# Shaping a minibinder for a nucleotidyl transferase domain

Our target is a polymerase nucleotidyl transferase domain-containing protein from an Actinomycetes bacterium, possibly just one domain of it.

Target sequence: MKNKLEELKVERVTIIELAKKHKAFNVAVFGSVARGNENSKSDIDFLVDFELGASLIDQAALRIDLCELLETEIDLISRKALRASDRNILQDAIYI

Starting binder, 63 residues: SAEEAIAEYVKEEFGDVNLYLGDDDDDDDDDDDNSRELNKKVTKAISKYFKENPDALKEALKA

Folding the sequences together gives this model.
Amino acid sequence: MKNKLEELKVERVTIIELAKKHKAFNVAVFGSVARGNENSKSDIDFLVDFELGASLIDQAALRIDLCELLETEIDLISRKALRASDRNILQDAIYI
Amino acid sequence: SAEEAIAEYVKEEFGDVNLYLGDDDDDDDDDDDNSRELNKKVTKAISKYFKENPDALKEALKA
């Protein structure tokens, strides 16, 4: 697979299931993958919402599952962690 | 429990850290990059812990 965004589309159902498993929803990608500017070594940057009661344990577990699924480095950010300086992330986000 | 073990691990590495993501009942604007960077570092450390202790991951998710 030459394009990470295409790979994410192939794995969409699994990604959503993994997110639900870890109390996450509204899964989106951002960064170079969302812009189509990634190289083969780029991380995949995910943006998600977490349910009330979720913890960094849930976030870490989701990151591990996605890393194993996609066989690449995963950077995962809770949408609640975004600040005003991160507005470009919201503009780039492509929802799975 | 696995959750307690992970909390101890995080405490040893980072001190007392709020592990909860979805609780935003009462806070005004969290003011800085440090919160996000700390969460990223803590998440990476927990991920490393789970890679080294895969049974702990399964136990933590069952709760």

The site centres on a target helix bearing nonpolar Leu56, Ile57, Ala60 and Ile64, with charged Arg63, Asp75, Arg83 and Asp86 nearby. The binder meets it with three helices and a long loop. Every structure and binding effect we discuss is computed rather than measured. In each round, a script makes replacements in the running best binder.

## G22D, D26P, S35P and L57M

Binder Gly22 grazes the target loop around Leu52, Leu57 touches target Ala61, and Asp26 and Ser35 have no steady partners. What would you expect from these replacements? Expect stronger binding, probably; this becomes the running best.

Asp22 meets target Leu52 and hydrogen-bonds to the Gly53 backbone, Pro35 rests against target Arg83, and Met57 extends to target Ile64. The broader contact may help, though no replacement can claim the credit alone.

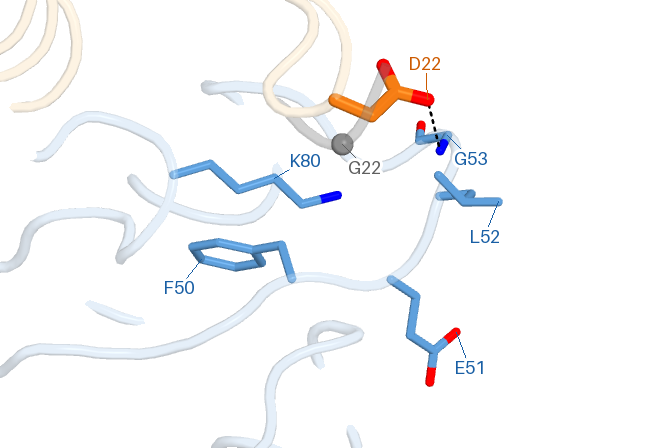
G22D beside target Phe50, Glu51, Leu52, Gly53 and Lys80, with the old residue gray, the new orange and the target blue. These views use one predicted model apiece and draw its polar contacts as dashes; a bond that most other predictions lack is treated as absent in the text.

## K44R

Binder Lys44 lies against target Arg63, another positive residue. Does K44R hurt binding? No, predicted binding is essentially unchanged, and we keep lysine. Arg44 forms a salt bridge with target Asp75, but binder Lys51 loses target Ile64, perhaps offsetting the gain.

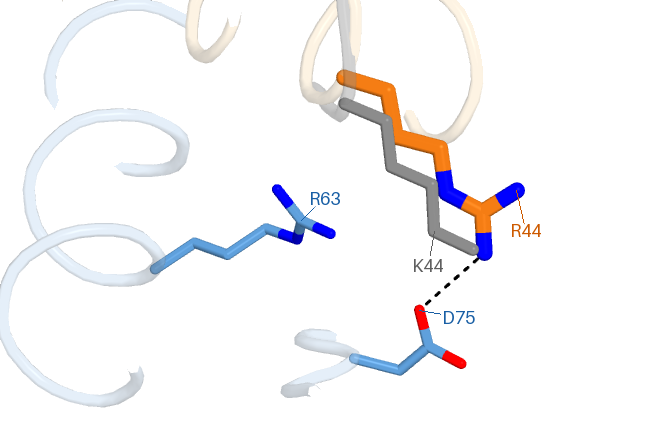
K44R with target Arg63 and Asp75.

## Y20A, D28S and F50V

Binder Tyr20 touches target Ser55, Asp28 is unengaged, and Phe50 covers target Ile57, Ala60, Ala61 and Ile64. Would these replacements raise or lower predicted binding? Lower it, most likely, so we discard them.

Ser28 gains a backbone hydrogen bond to target Arg83, but Ala20 hardly reaches the surface and Val50 retains only target Ile64. Smaller side chains plausibly leave too much uncovered.

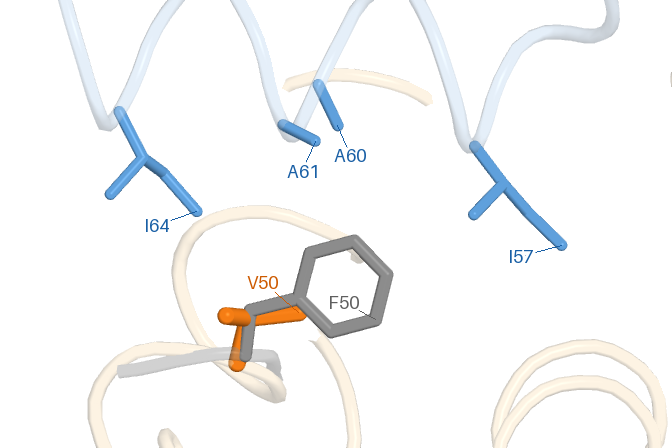
F50V with target Ile57, Ala60, Ala61 and Ile64.

## I6M, D22Y and F50K

Binder Ile6 touches target Ile57, Asp22 holds target Leu52 and Gly53, and Phe50 covers the nonpolar helix. Will these replacements let the binder engage more strongly? No, far less strongly by prediction, and we drop them.

No reliable arrangement emerges, so we cannot read new contacts. Burying lysine's charge against nonpolar residues is one suspect.

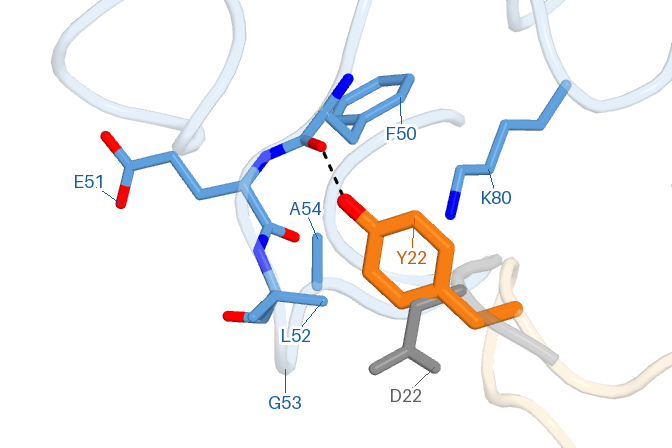
D22Y near target Phe50 through Ala54 and Lys80.

## I46S

Binder Ile46 nestles among target Leu56, Ile57 and Ala60. Is I46S likely to strengthen binding? No, it is predicted to weaken it, so isoleucine stays.

Ser46 keeps only target Leu56, and binder Leu21 and Asn39 slip off that residue. Small, polar serine seems a poor match for this greasy patch.

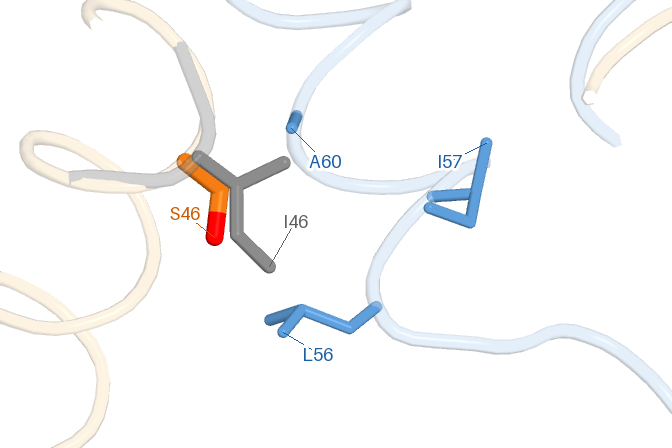
I46S with target Leu56, Ile57 and Ala60.

## L19M, K44F, I46E and M57F

Binder Leu19 pairs backbones with target Leu56, Lys44 touches target Arg63, and Ile46 and Met57 lie along the nonpolar helix. What would you expect from replacing them all? Expect much weaker binding; the running best stands.

The binder cannot be placed with confidence. Glutamate at 46 may be costly, since a charge must shed water to sit there, but the other changes could contribute.

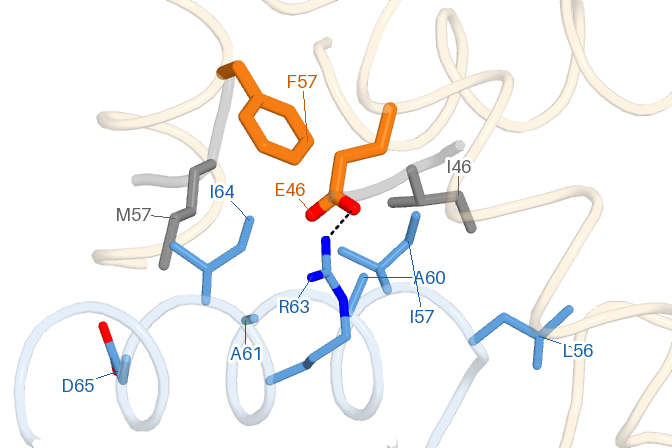
I46E and M57F along the target helix, including Leu56, Ile57, Ala60, Ala61 and Ile64.

## L21E, D30S and D33A

Binder Leu21 nestles against target Phe50 and Ala54 through Leu56, pairing backbones with Ala54. Binder Asp30 now lacks a steady partner, and Asp33 grazes target Arg83. Do these replacements hurt? Yes, they hurt predicted binding and are set aside.

The binder shifts, Glu21 merely brushes target Arg83, and binder Leu19, Tyr20 and Asp22 lose contacts. Charging a nonpolar anchor probably dislodges the loop.

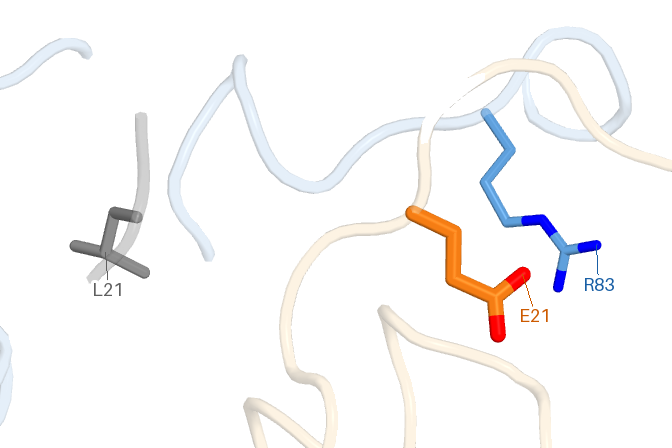
L21E with target Arg83, the old binder overlaid on the new pose.

## D31K, K44E and I46T

Binder Asp31 is unengaged, Lys44 adjoins target Arg63, and Ile46 touches target Leu56, Ile57 and Ala60. Would these replacements raise or lower predicted binding? Lower it sharply, so none is kept.

No dependable complex emerges. Glutamate might be expected to suit target Arg63, but could repel target Asp75, while threonine brings a hydroxyl to a nonpolar patch.

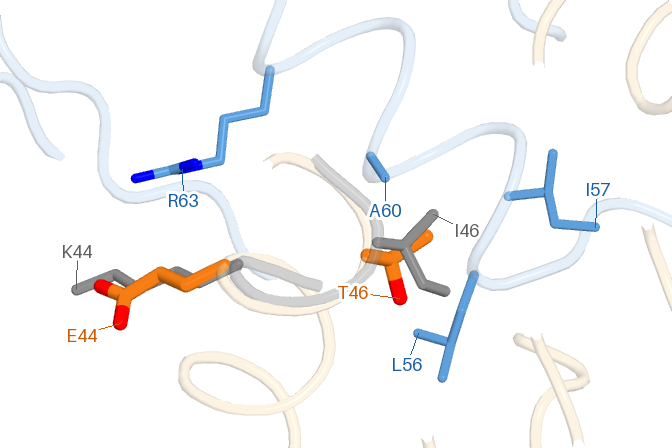
I46T and K44E with target Leu56, Ile57, Ala60 and Arg63.

## I6H, D31E and F50V

Binder Ile6 and Phe50 both touch target Ile57, while Asp31 has no steady partner. Will these replacements let the binder engage more strongly? No, modelled binding is far weaker, and we discard them.

The binder's placement is uncertain. F50V again accompanies a loss, and polar histidine may further erode the cover over target Ile57.

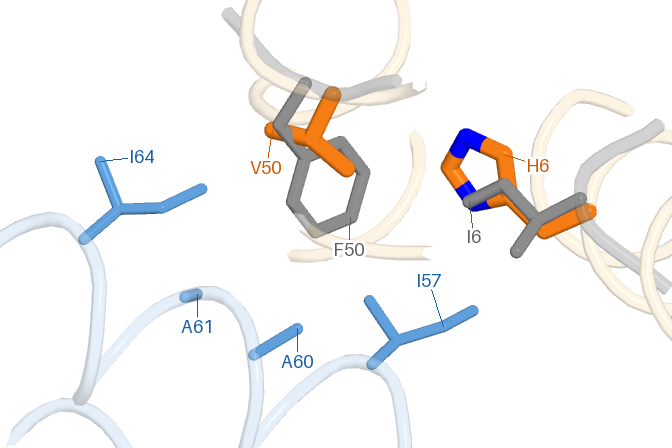
F50V and I6H with target Ile57, Ala60, Ala61 and Ile64.

## N39H

Binder Asn39 leans on target Leu56. Is N39H likely to strengthen binding? No, it is predicted to be neutral, so asparagine stays. His39 touches the same residue, and its ring apparently adds little.

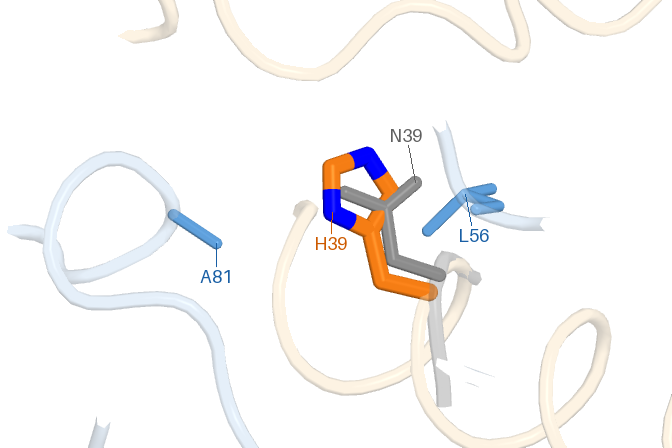
N39H with target Leu56 and Ala81.

## D30V, N34P and M57K

Binder Asp30 is unengaged, Asn34 grazes target Arg83, and Met57 touches target Ala61 and Ile64. What would you expect here? Expect roughly unchanged binding; the running best stands.

Lys57 trades target Ile64 for a salt bridge with target Asp65, possibly an even exchange. Binder Val30 and Pro34 make little or no contact.

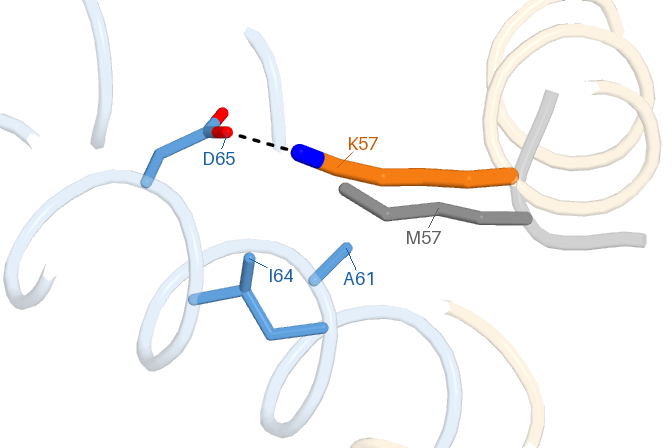
M57K with target Ala61, Ile64 and Asp65.

## Y20W, L21A, K44P and M57H

Binder Tyr20 and Leu21 hold the target loop around Ser55, Lys44 meets target Arg63, and Met57 meets target Ala61 and Ile64. Do these replacements hurt? Yes, predicted binding suffers greatly, and we drop them.

Without a trustworthy complex, we can only infer why: alanine shrinks the loop's anchor, and proline may disrupt the binder's second helix.

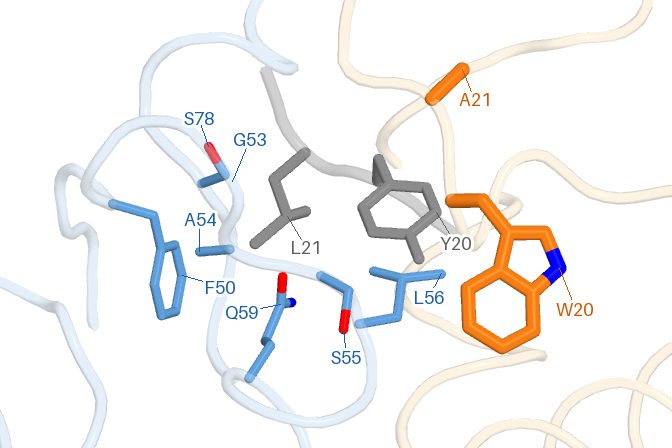
L21A and Y20W overlaid on the earlier pose, near target Phe50, Ala54, Ser55 and Leu56.

## D28K

Binder Asp28 makes no lasting target contact. Would reversing its charge raise or lower predicted binding? Neither, most likely, so aspartate stays. Lys28 finds no partner either, which may explain the indifference.

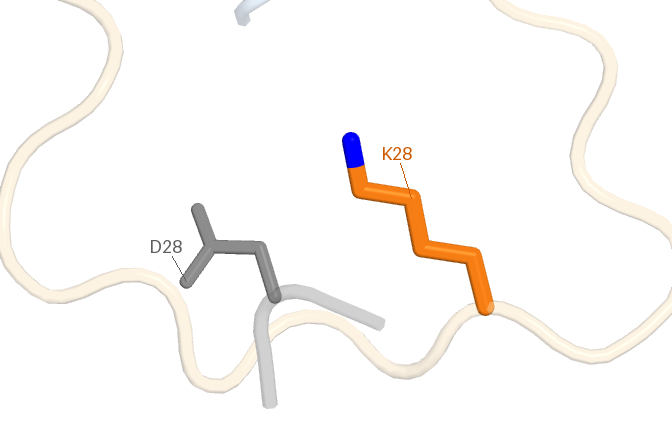
D28K, the old binder overlaid on the new pose, with no target residue close enough to draw.

## L19F, R36K and K44R

Binder Leu19 holds target Leu56, Arg36 meets target Ile77 and Asp86, and Lys44 adjoins target Arg63. Will these replacements let the binder engage more strongly? Yes, by prediction, and this becomes the running best.

Phe19 keeps the backbone pairing and spreads across target Ser55 through Ile57. Lys36 retains the salt bridge to target Asp86, adds target Leu82 and Ile89, and pairs backbones with target Ala81. Arg44 bridges to target Asp75, while binder Asn39 hydrogen-bonds to target Gln59 and Ser78. Since K44R alone is neutral, the other replacements probably matter more.

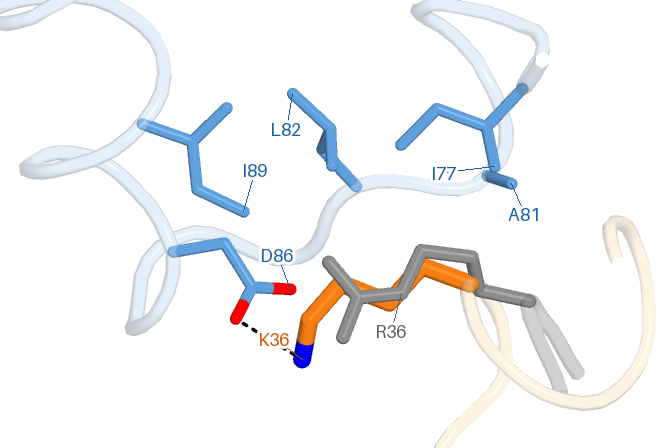
R36K with target Ile77, Ala81, Leu82, Asp86 and Ile89.

## D24I

Binder Asp24 only skims target Lys80. Is D24I likely to strengthen binding? Yes, predicted binding improves, and we carry it forward.

Ile24 settles against target Lys80 and Ala81, and binder Pro26 now meets target Leu82 and Arg83, with a backbone hydrogen bond to the latter. Lysine has a long hydrocarbon stem, so nonpolar contact may be worth more here than a loose charge attraction.

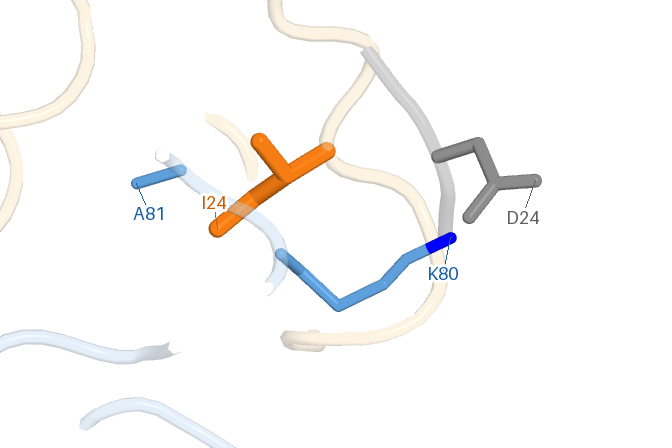
D24I with target Lys80 and Ala81.

## K36F, N39H and I46V

Binder Lys36 bonds to target Ala81 and Asp86, Asn39 bonds to target Gln59 and Ser78, and Ile46 touches target Leu56 and Ala60. What would you expect from these replacements? Expect weaker binding, likely; the running best stands.

His39 preserves the hydrogen bonds, and Val46 keeps only target Ala60. Phe36 reaches target Phe30 but forfeits the salt bridge and backbone pairing, a plausible though unisolated cause.

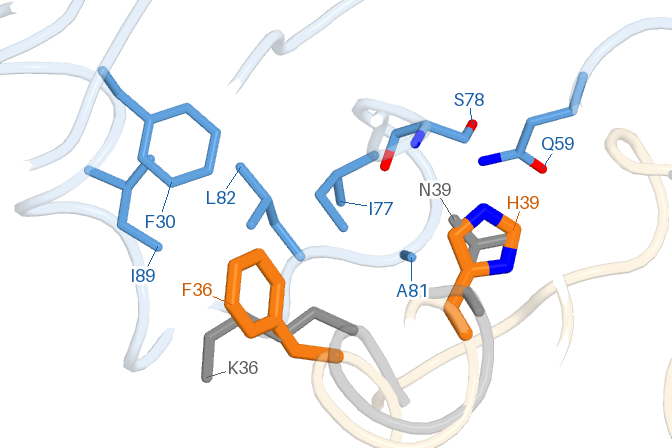
K36F and N39H with target Phe30, Gln59, Ile77, Ser78, Ala81, Leu82 and Ile89.

## I6T

Binder Ile6 rests on target Ile57. Does I6T hurt? No, computed binding is essentially unchanged, and we keep isoleucine. Thr6 maintains the contact, perhaps because its similarly branched shape suffices.

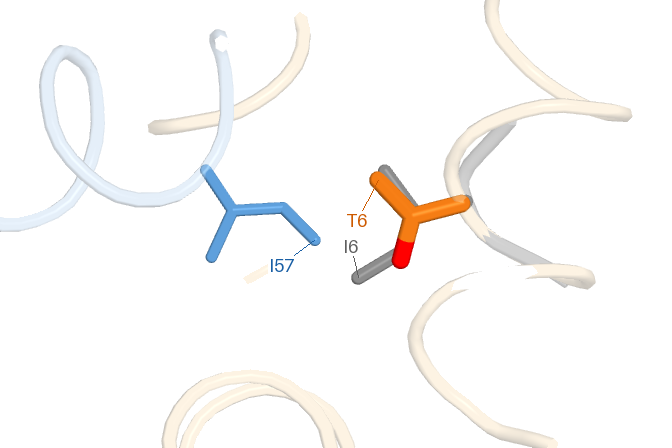
I6T with target Ile57.

## R44K, I46V and A63Q

Binder Arg44 bridges to target Asp43, Glu73 and Asp75 but sits near target Arg63's like charge. Binder Ile46 touches target Leu56 and Ala60, and Ala63 is unengaged. Would these replacements raise or lower predicted binding? Raise it, most likely, and we keep them.

Lys44 retains the bridges to target Glu73 and Asp75 without the close positive pairing, which may help. Val46 touches target Ala60, binder Val10 picks up target Leu56, and Gln63 just brushes target Lys23. We cannot separate their contributions.

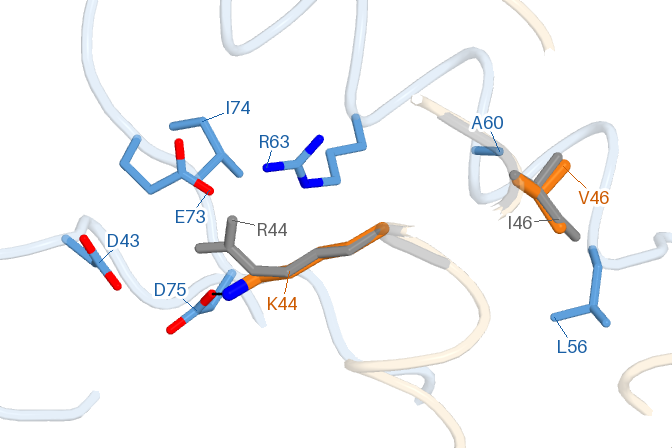
R44K and I46V near target Asp43, Leu56, Ala60, Arg63, Glu73 and Asp75.

## What this target wants

That round gives the overall best, predicted to bind far better than the start. It carries L19F, G22D, D24I, D26P, S35P, R36K, I46V, L57M and A63Q, with position 44 back at lysine.

Final sequence: SAEEAIAEYVKEEFGDVNFYLDDIDPDDDDDDDNPKELNKKVTKAVSKYFKENPDAMKEALKQ

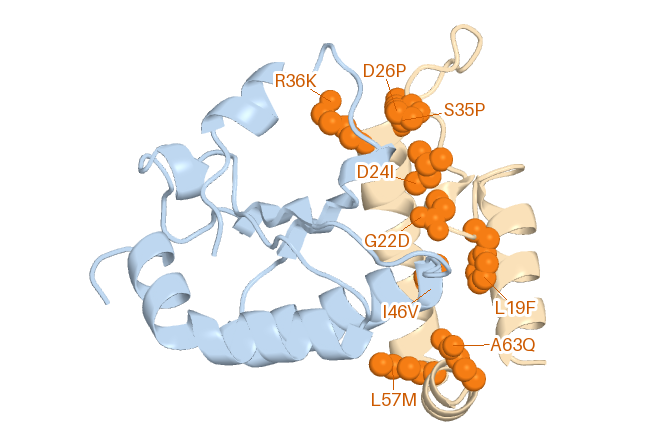
The final complex, target pale blue and binder pale orange, with side chains that differ from the start as orange spheres.

The predictions favor nonpolar cover for the target helix from Leu56 to Ile64, with phenylalanine at binder position 50 and isoleucine or valine at 46. Alongside, they favor large nonpolar residues at binder 19 and 21, whose backbones pair with target Leu56 and Ala54, and binder Ile24 and Pro26 against target Lys80 through Arg83.

Around that core, they favor lysine at binder 36 for target Asp86, positive residues at 40 and 44 for target Asp75, and a hydrogen-bonding side chain at 39 for target Gln59. Binder positions 6, 28 and 57 appear to allow some latitude.

They argue against serine at binder 46 and, less certainly because those replacements come in groups, against other polar residues there, shrinking or charging 21 or 50, phenylalanine at 36, and giving up the positive charge at 44.